The target was the Fe2+ transport system protein FeoA from Azospirillaceae: MKLSTLRRGQQARIHQINASDSLTRKLLEMGLEEGMDVTLLHEGPIARDPIAIRIAGDRVIALRRRDADAIHLSPLS

The starting binder was an antibody Fv: VH: QVQLVESGGGVVQPGRSLRLSCAASGFTFSLYSMHWVRQAPGKGLEWVALIDHDGEDKYYSDSVKGRFTISRDNSKNTLYLQLKSLRPDDTAVYYCVGEGFPLEYEEFNHWGQGTLVTVSS VL: DIQMTQSPSSLSASIGDRVTITCRASRHIEDFLNWYQHKPGRAPKLLIYEASNLQAGVPSRFSGSGSGTDFTFTISSLQPEDFATYYCQQLLSYPLAFGGGTKVDIK

Structure prediction before any mutation:
């Protein structure tokens, strides 16, 4: 499933980032890597965008939905 | 403590330009969409423009399209509005607004005190 | 564009009265609607978000209801500090239009 479809409070693991080189670089610079656990905290209150996710335990980042479409997830256990 | 402080308002003649600034503090600026909202004397609130969290997407009301430019510098925690080709009906108090995710079930929504722009000959 | 029709444009009420304000959207906006209080010389203040959620620190006499196109804002027992102008705003699609406002005056 894609990160853009994750529901509030749901956790998953980043399985694959399937993006252009420029988007992949942007995501890595934000601290997003394959194998990380992510939690969707909220959808944005304006046009459902951007989404807020928690990574690496305590770090919160914002990501637009169209960029999150490139991030594929696997369930935790 | 969250603070949004607008500056750059003043009295200008029609056809002239102004640049408004909004200094942000007390929150992670790069997580939040930023708006400008204005209120003309004796009128209601009017949404003017929005810029998304990283500055890539910008949106404008029809009344200001082509004349106003919204921008942000996340490294300086500052929102901008460039006002060009000003008209008397652009006279208003301009508010900086931050809006975003409720981290603890509270909607993040903060307004500055506003800066007055008066366009008169 | 989504038009927001807010009614009434003004009302007069006594302390202790129940006050009801409505907003109608020209298209379905789900629950993407905020209610604000605006007093002269002050910045607007968010009261209700996502149509029905009370913002932290806002008294429980304020409430919002509705979804889709028809929304209601209620003050269950009007207090002296509640005399203000109230606005709805839709947040589903650009432009993020406000309602025309409702001025609540003391009777």
């Amino acid at each position: 499933m894609k990160l853009s479809t994750l529901r509030r409070g749901q956790q998953a693991r980043i399985h694959q980032i399937n993006a252009s080189d420029s988007l992949t670089r942007k995501l890595l610079e934000m601290g997003l890597e394959e194998g990380m656990d992510v939690t969707l905290l909220h959808e944005g209150p304006i046009a459902r965008d951007p989404i807020a996710i928690r990574i690496a335990g305590d770090r919160v980042i914002a990501l637009r939905r169209r960029d999150a479409d490139a991030i594929h997830l696997s369930p935790l256990s | 403590q969250v603070q949004l402080v607008e500056s750059g308002g003043g009295v200008v003649q029609p056809g002239r330009s102004l640049r408004l600034s909004c200094a942000a503090s007390g929150f992670t600026f790069s997580l939040y969409s930023m708006h400008w909202v204005r209120q003309a004397p004796g009128k209601g609130l009017e949404w003017v423009a929005l810029i998304d969290h990283d500055g890539e997407d910008k949106y404008y009301s029809d009344s200001v399209k082509g004349r106003f430019t919204i921008s942000r510098d996340n490294s300086k925690n500052t929102l901008y509005l460039q006002l060009k080709s000003l008209r008397p009906d652009d006279t208003a108090v301009y508010y900086c607004v931050g809006e975003g995710f409720p981290l603890e079930y509270e909607e993040f929504n903060h307004w500055g005190q506003g800066t007055l722009v008066t366009v008169s000959s | 564009d989504i038009q927001m029709t807010q009614s009434p444009s003004s009302l007069s009420a006594s302390i202790g009265d129940r006050v009801t304000i409505t907003c109608r959207a020209s298209r379905h906006i789900e629950d993407f609607l905020n209610w604000y209080q605006h007093k002269p010389g002050r910045a607007p203040k968010l009261l209700i978000y996502e149509a029905s959620n009370l913002q932290a620190g806002v008294p429980s006499r304020f409430s919002g209801s509705g979804s889709g196109t028809d929304f209601t804002f209620t003050i269950s027992s009007l207090q002296p500090e509640d005399f203000a102008t109230y606005y709805c705003q839709q947040l589903l699609s650009y432009p993020l239009a406000f309602g025309g406002g409702t001025k609540v005056d003391i009777k």

Binder residues carry H: for the heavy chain or L: for the light, numbered sequentially along each chain rather than by an antibody scheme. Unprefixed residues are the target's. All structures and outcomes here came from a model's predictions, not from the bench.

The site centred on a target loop running through Gly44, Pro45, Ile46, Ala47, Arg48 and Pro50, along with strand residues including His42, Ala52 and Val60 to Ala62. Residues from both binder chains surrounded Ile46. The acidic CDR-H2 residues H:Asp52, H:Asp54, H:Glu56 and H:Asp57 formed salt bridges to a basic patch of Lys26, Arg64 and Arg66, while L:Glu30 paired with Arg48. Each mutant was built on, and compared with, the best design so far, which I'll call the reference.

The first mutant combined H:leucine 31 to glycine with L:phenylalanine 32 to tryptophan. The leucine had rested on Val60, Ile61 and Ala62, and the phenylalanine on Pro45 and Arg48. This binder was predicted to underperform the reference. It had no reliable placement on the target, so lost packing at one position and added bulk at the other were both possible causes.

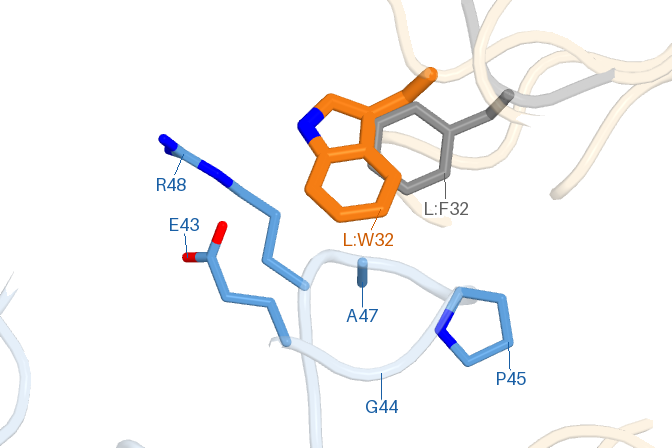
L:phenylalanine 32 to tryptophan near Pro45, Ala47 and Arg48, with the old side chain gray, the new one orange and target residues blue. The close-ups each come from a single predicted structure, whose polar contacts are dashed; the description keeps to bonds found in a majority of the models.

Next came H:phenylalanine 101 to glutamine. This CDR-H3 ring had lain across His42, Glu43, Gly44, Pro50, Ile51 and Ala52. Binding was expected to be weaker than the reference's. The model couldn't settle on a complex, and I inferred that a polar amide was a poor cover for this largely nonpolar patch.

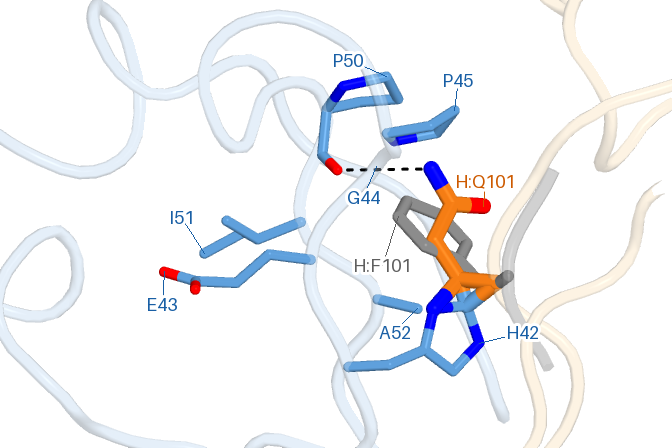
H:phenylalanine 101 to glutamine, with His42 to Pro45 and Pro50 to Ala52.

H:phenylalanine 101 to isoleucine was paired with L:phenylalanine 32 to proline, replacing the rings on that same patch and on Pro45 and Arg48. The predicted verdict was essentially no change, and the reference stayed. H:Ile101 touched only Pro50, and L:Pro32 just grazed Arg48. H:Leu31 also left Ile61 and Ala62, and H:Glu56 lost its salt bridge to Arg64. The thinner contacts didn't explain the tie, though it showed that neither ring was indispensable in this combination.

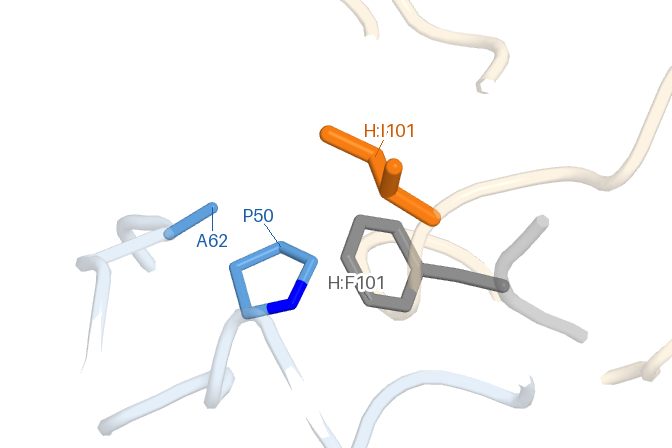
H:phenylalanine 101 to isoleucine near Pro50 and Ala62, with the old binder overlaid on the new pose.

L:phenylalanine 32 to leucine, alone, changed the CDR-L1 residue lying against Pro45 and Arg48. It was predicted to stabilize the complex, and this mutant became the reference. The leucine packed against Ala47 and Arg48. Elsewhere, H:Leu103 picked up Val60 and H:Pro102 stopped packing on His42. A smaller, branched hydrophobe probably fitted this side of the loop more comfortably than a flat ring.

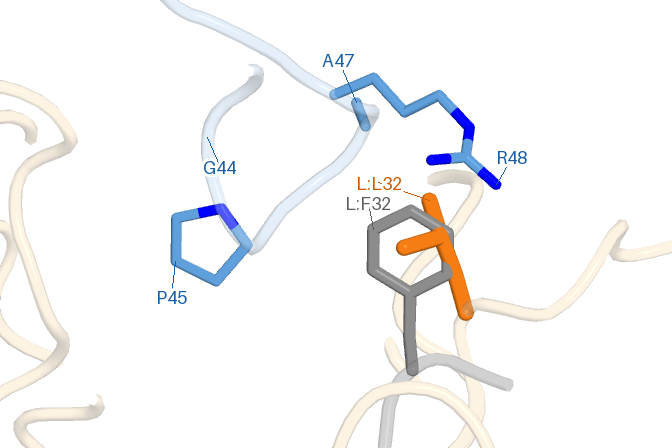
L:phenylalanine 32 to leucine, with Gly44, Pro45, Ala47 and Arg48.

Then came L:leucine 32 to glutamate, at the contact with Ala47 and Arg48. As I read the prediction, this was a large loss for binding. No dependable pose emerged. Although glutamate can pair with arginine, here it probably cost nonpolar packing and crowded more negative charge next to L:Glu30 and L:Asp31.

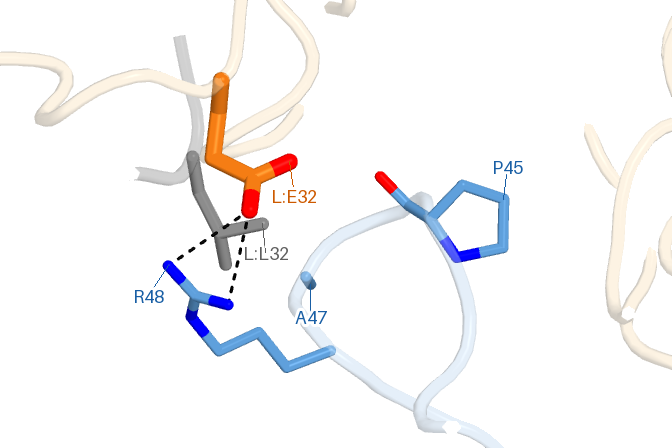
L:leucine 32 to glutamate, with Pro45, Ala47 and Arg48.

H:histidine 53 to glutamine altered a CDR-H2 residue that, in this reference, only brushed Arg64. The modelled interaction roughly matched the reference's, so the histidine stayed. The glutamine made glancing contact with Pro50, while H:Phe101 traded Pro50 for Pro45 and H:Glu99 came off Pro45. One lightly engaged polar side chain had apparently replaced another.

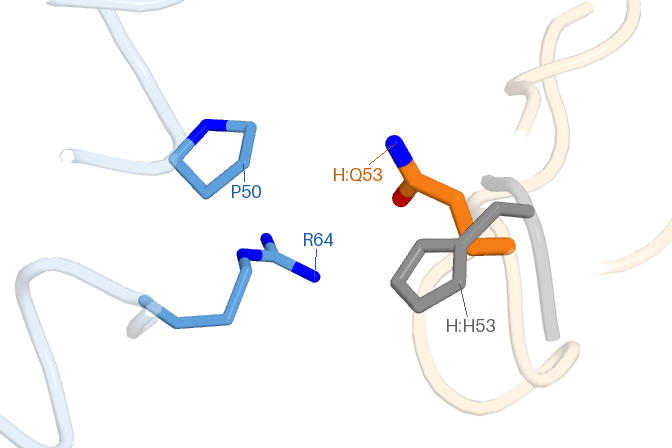
H:histidine 53 to glutamine, with Pro50 and Arg64.

L:leucine 91 to lysine changed a CDR-L3 residue that packed against Ile46 and made a backbone-to-backbone hydrogen bond with Ala47. This binder was predicted to about match the reference and wasn't kept. The lysine leaned on Pro45 instead, and the hydrogen bond survived. Its long aliphatic stem likely supplied enough substitute packing.

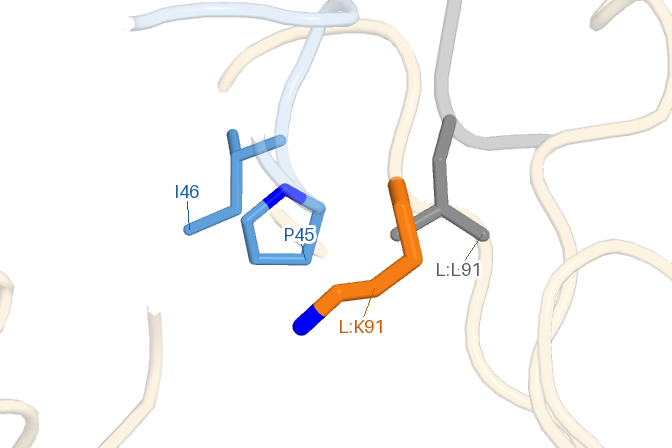
L:leucine 91 to lysine, with Pro45 and Ile46.

L:tyrosine 94 to asparagine replaced another CDR-L3 contact with Ile46. Expected binding was weaker than the reference's. The docking was uncertain, but a short polar side chain would plausibly have left Ile46 less well covered.

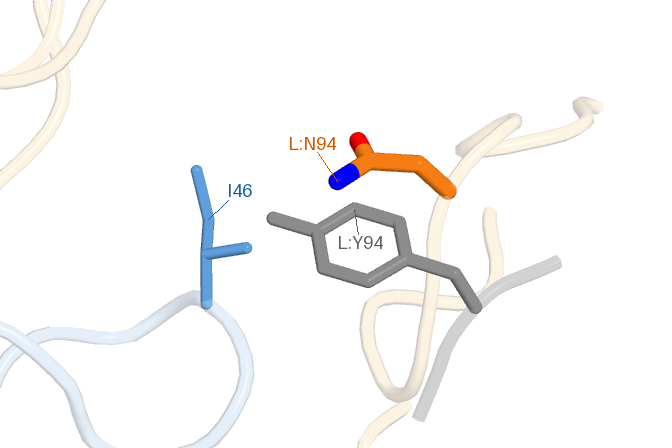
L:tyrosine 94 to asparagine beside Ile46.

L:leucine 32 to tryptophan returned to the residue facing Ala47 and Arg48. The computed verdict was severe impairment. There was no trustworthy complex to inspect. With leucine favored over phenylalanine and proline tolerated in a double mutant, the indole was most likely too bulky. That might also have contributed to the first mutant's result.

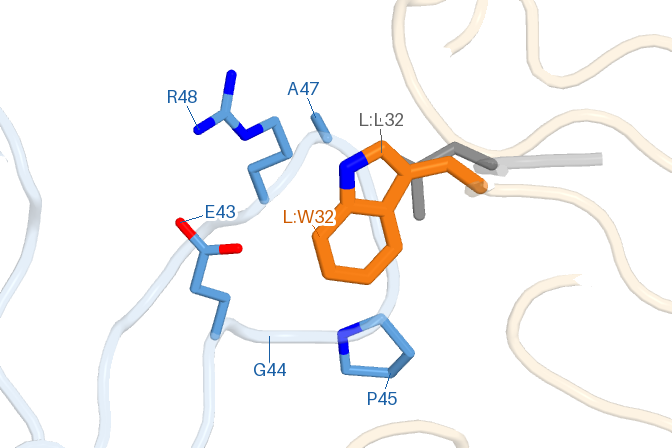
L:leucine 32 to tryptophan, with Glu43 to Pro45, Ala47 and Arg48.

L:tyrosine 94 to serine again exchanged the ring lying on Ile46. It was predicted to destabilize the complex. The binder's position was poorly defined. Serine kept a hydroxyl but had none of tyrosine's reach or flat surface, so a hydroxyl alone seemed insufficient.

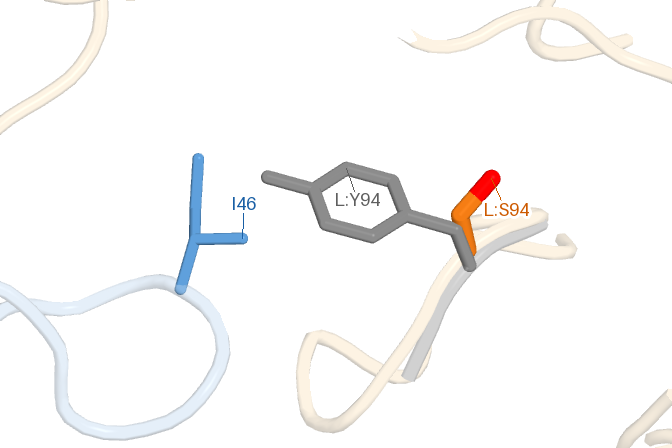
L:tyrosine 94 to serine beside Ile46, with the mutant overlaid on the earlier design's pose.

L:tyrosine 94 to valine put a small hydrophobe at that Ile46 contact. I read the prediction as a loss for binding, again without a convincing pose. Taken with asparagine and serine, it suggested that being nonpolar wasn't enough and that the position needed the ring's size or shape.

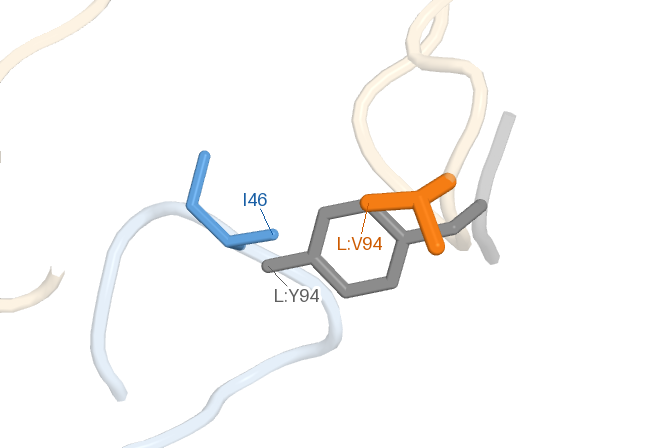
L:tyrosine 94 to valine beside Ile46.

L:leucine 96 to tryptophan enlarged a further CDR-L3 side chain touching Ile46. The modelled interaction was far weaker than the reference's. The model couldn't place this binder with confidence. My guess was that the indole took up room Ile46 needed between the two chains.

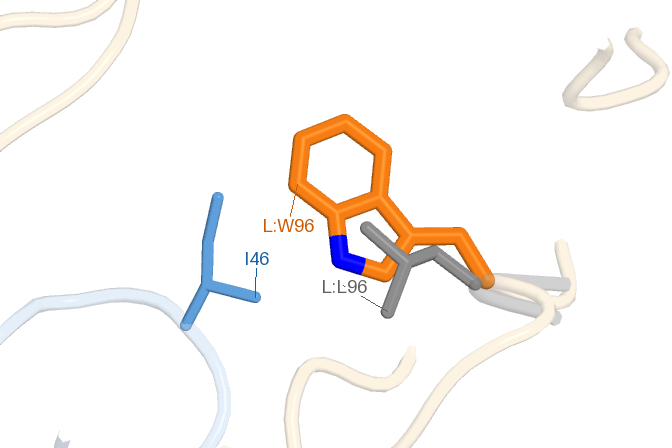
L:leucine 96 to tryptophan beside Ile46, with the mutant overlaid on the earlier design's pose.

H:tyrosine 105 to asparagine came with L:leucine 91 to proline. In the reference, the tyrosine rested on His42, and the leucine touched Ile46 and hydrogen-bonded to Ala47. This binder was predicted to underperform the reference, and its pose was unresolved. Proline lacks a backbone NH and constrains a loop, so it could have disturbed the Ala47 bond, but losing the ring at His42 could equally have mattered.

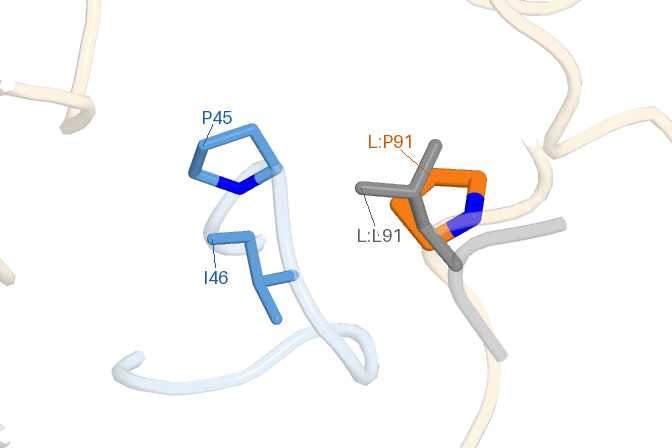
L:leucine 91 to proline, with Pro45 and Ile46.

H:tyrosine 105 to aspartate and L:tyrosine 94 to glycine together removed rings from His42 and Ile46, respectively. Binding was expected to be weaker than the reference's, and no firm arrangement appeared. Given the other substitutions at L:94, the glycine could have accounted for this alone, so the role of H:Tyr105 remained open.

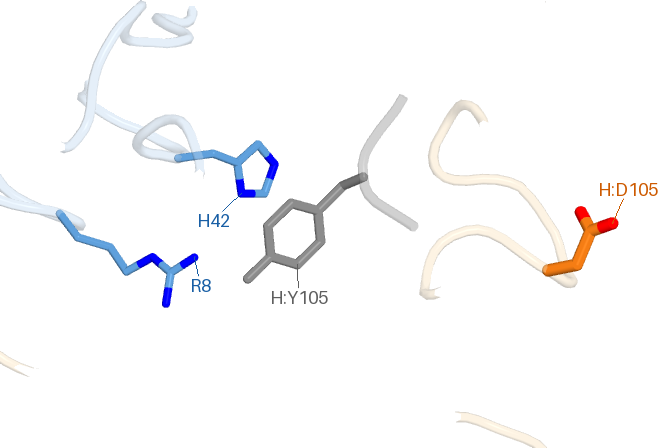
H:tyrosine 105 to aspartate near Arg8 and His42, with the mutant overlaid on the earlier design's pose.

H:leucine 103 to phenylalanine was combined with L:leucine 91 to isoleucine. The heavy-chain leucine had packed against Val60, Ile61 and Ala62, and the light-chain one held Ile46 and the Ala47 backbone. The predicted verdict was a large improvement, and this mutant became the reference. H:Phe103 lay on a different strand, against Leu41 and His42, and H:Pro102 regained its packing on His42. L:Ile91 kept the old contacts and added Pro45. Meanwhile L:Leu32 lost Ala47, and H:Glu56 came close to the like-charged Asp67. Either mutation's new packing could have helped, and this mutant alone couldn't separate them.

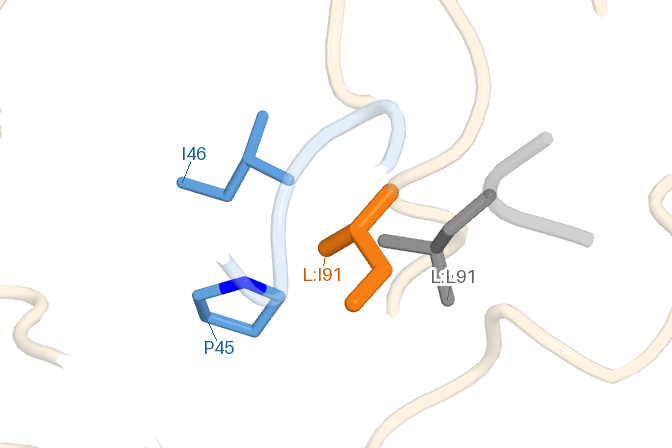
L:leucine 91 to isoleucine, with Pro45 and Ile46.

H:aspartate 57 to glutamate accompanied H:phenylalanine 101 to glutamine. The aspartate had bridged Arg64 and Arg66, while the ring now covered Glu43, Gly44, Pro50, Ile51, Ala52 and Ala62. The pair was predicted to destabilize the complex badly, and gave no credible pose. The glutamine had already fared poorly alone, making it the likelier cause, though a longer acid might also have misaligned the salt bridges.

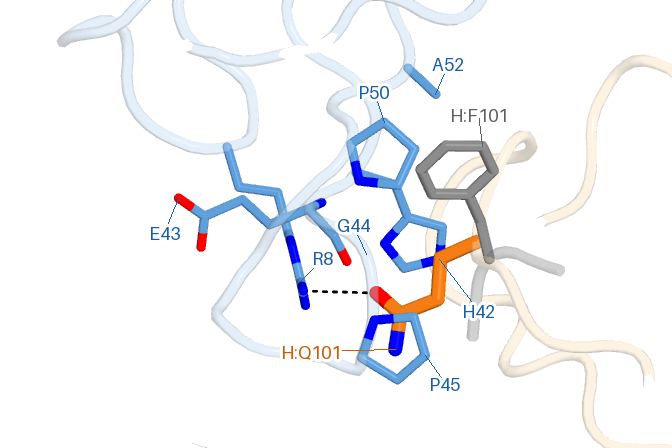
H:phenylalanine 101 to glutamine, with Arg8, His42 to Pro45, Pro50 and Ala52.

H:leucine 50 to valine shortened a CDR-H2 side chain touching Ile46. To me the prediction looked like a non-event for binding, and the leucine stayed. The valine made no consistent contact with the target, while L:Glu50 gained one with Pro45. This part of the enclosure around Ile46 seemed dispensable, or else was compensated for.

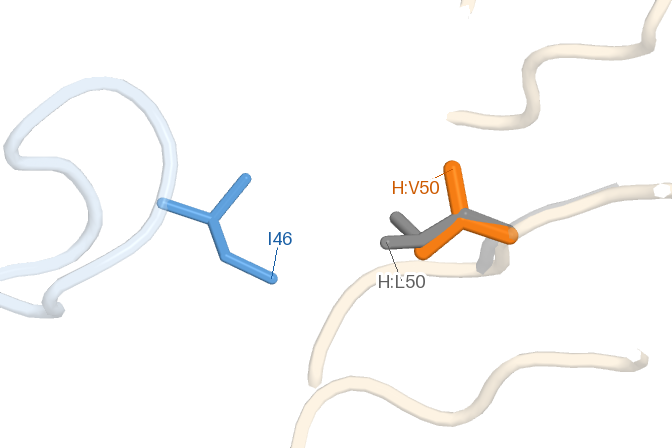
H:leucine 50 to valine beside Ile46.

L:isoleucine 91 to leucine restored the original residue where the isoleucine touched Pro45 and Ile46 and hydrogen-bonded to Ala47. The modelled interaction was stronger than the reference's, and the mutation was kept. The leucine held Ile46 and the Ala47 bond but not Pro45, and H:Pro102 lost its backbone hydrogen bond to His42, so the contacts didn't explain the gain. The reversion did isolate H:Phe103 as the source of the earlier large improvement, with its ring on Leu41 and His42 the likely reason.

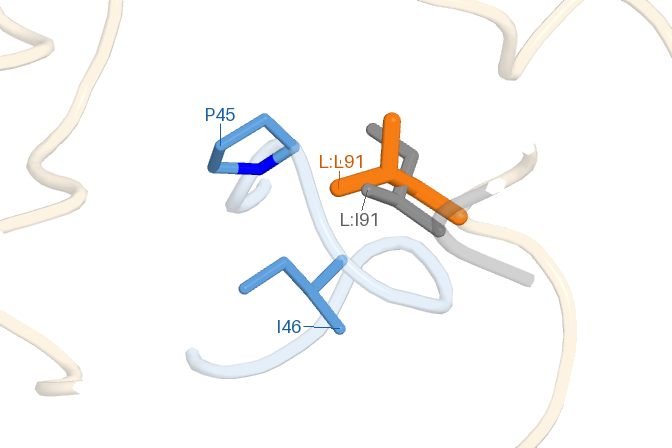
L:isoleucine 91 to leucine, with Pro45 and Ile46.

That mutant was the best overall: VH: QVQLVESGGGVVQPGRSLRLSCAASGFTFSLYSMHWVRQAPGKGLEWVALIDHDGEDKYYSDSVKGRFTISRDNSKNTLYLQLKSLRPDDTAVYYCVGEGFPFEYEEFNHWGQGTLVTVSS VL: DIQMTQSPSSLSASIGDRVTITCRASRHIEDLLNWYQHKPGRAPKLLIYEASNLQAGVPSRFSGSGSGTDFTFTISSLQPEDFATYYCQQLLSYPLAFGGGTKVDIK

It differed from the start only by L:phenylalanine 32 to leucine and H:leucine 103 to phenylalanine. It was predicted to bind far better than the starting Fv, with a confidently modelled interface.

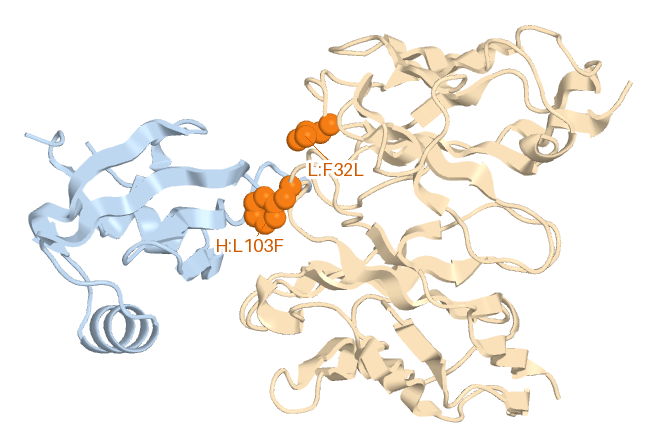
The final complex, with the target pale blue, the binder pale orange and the side chains that differ from the start as orange spheres.

For this target, the predictions favored a close nonpolar fit around the Pro45 to Arg48 loop. That meant tyrosine at L:94 and leucine at L:96 against Ile46, and leucine at L:91 with its backbone bond to Ala47, although lysine was tolerated there. At L:32, a medium-sized aliphatic side chain suited Ala47 and Arg48 best. In CDR-H3, they favored phenylalanine at H:103, against Leu41, His42 and Ala52, and a hydrophobe at H:101, where phenylalanine covered the broadest patch.

The best design also kept the CDR-H2 acids facing Lys26, Arg64 and Arg66, and had L:Glu30 and L:Asp31 paired with Arg48, though none of these was tested alone. H:50 and H:53 each accepted a modest change. The predictions argued against tryptophan at L:32 or L:96, glutamate at L:32, small side chains at L:94 and glutamine at H:101.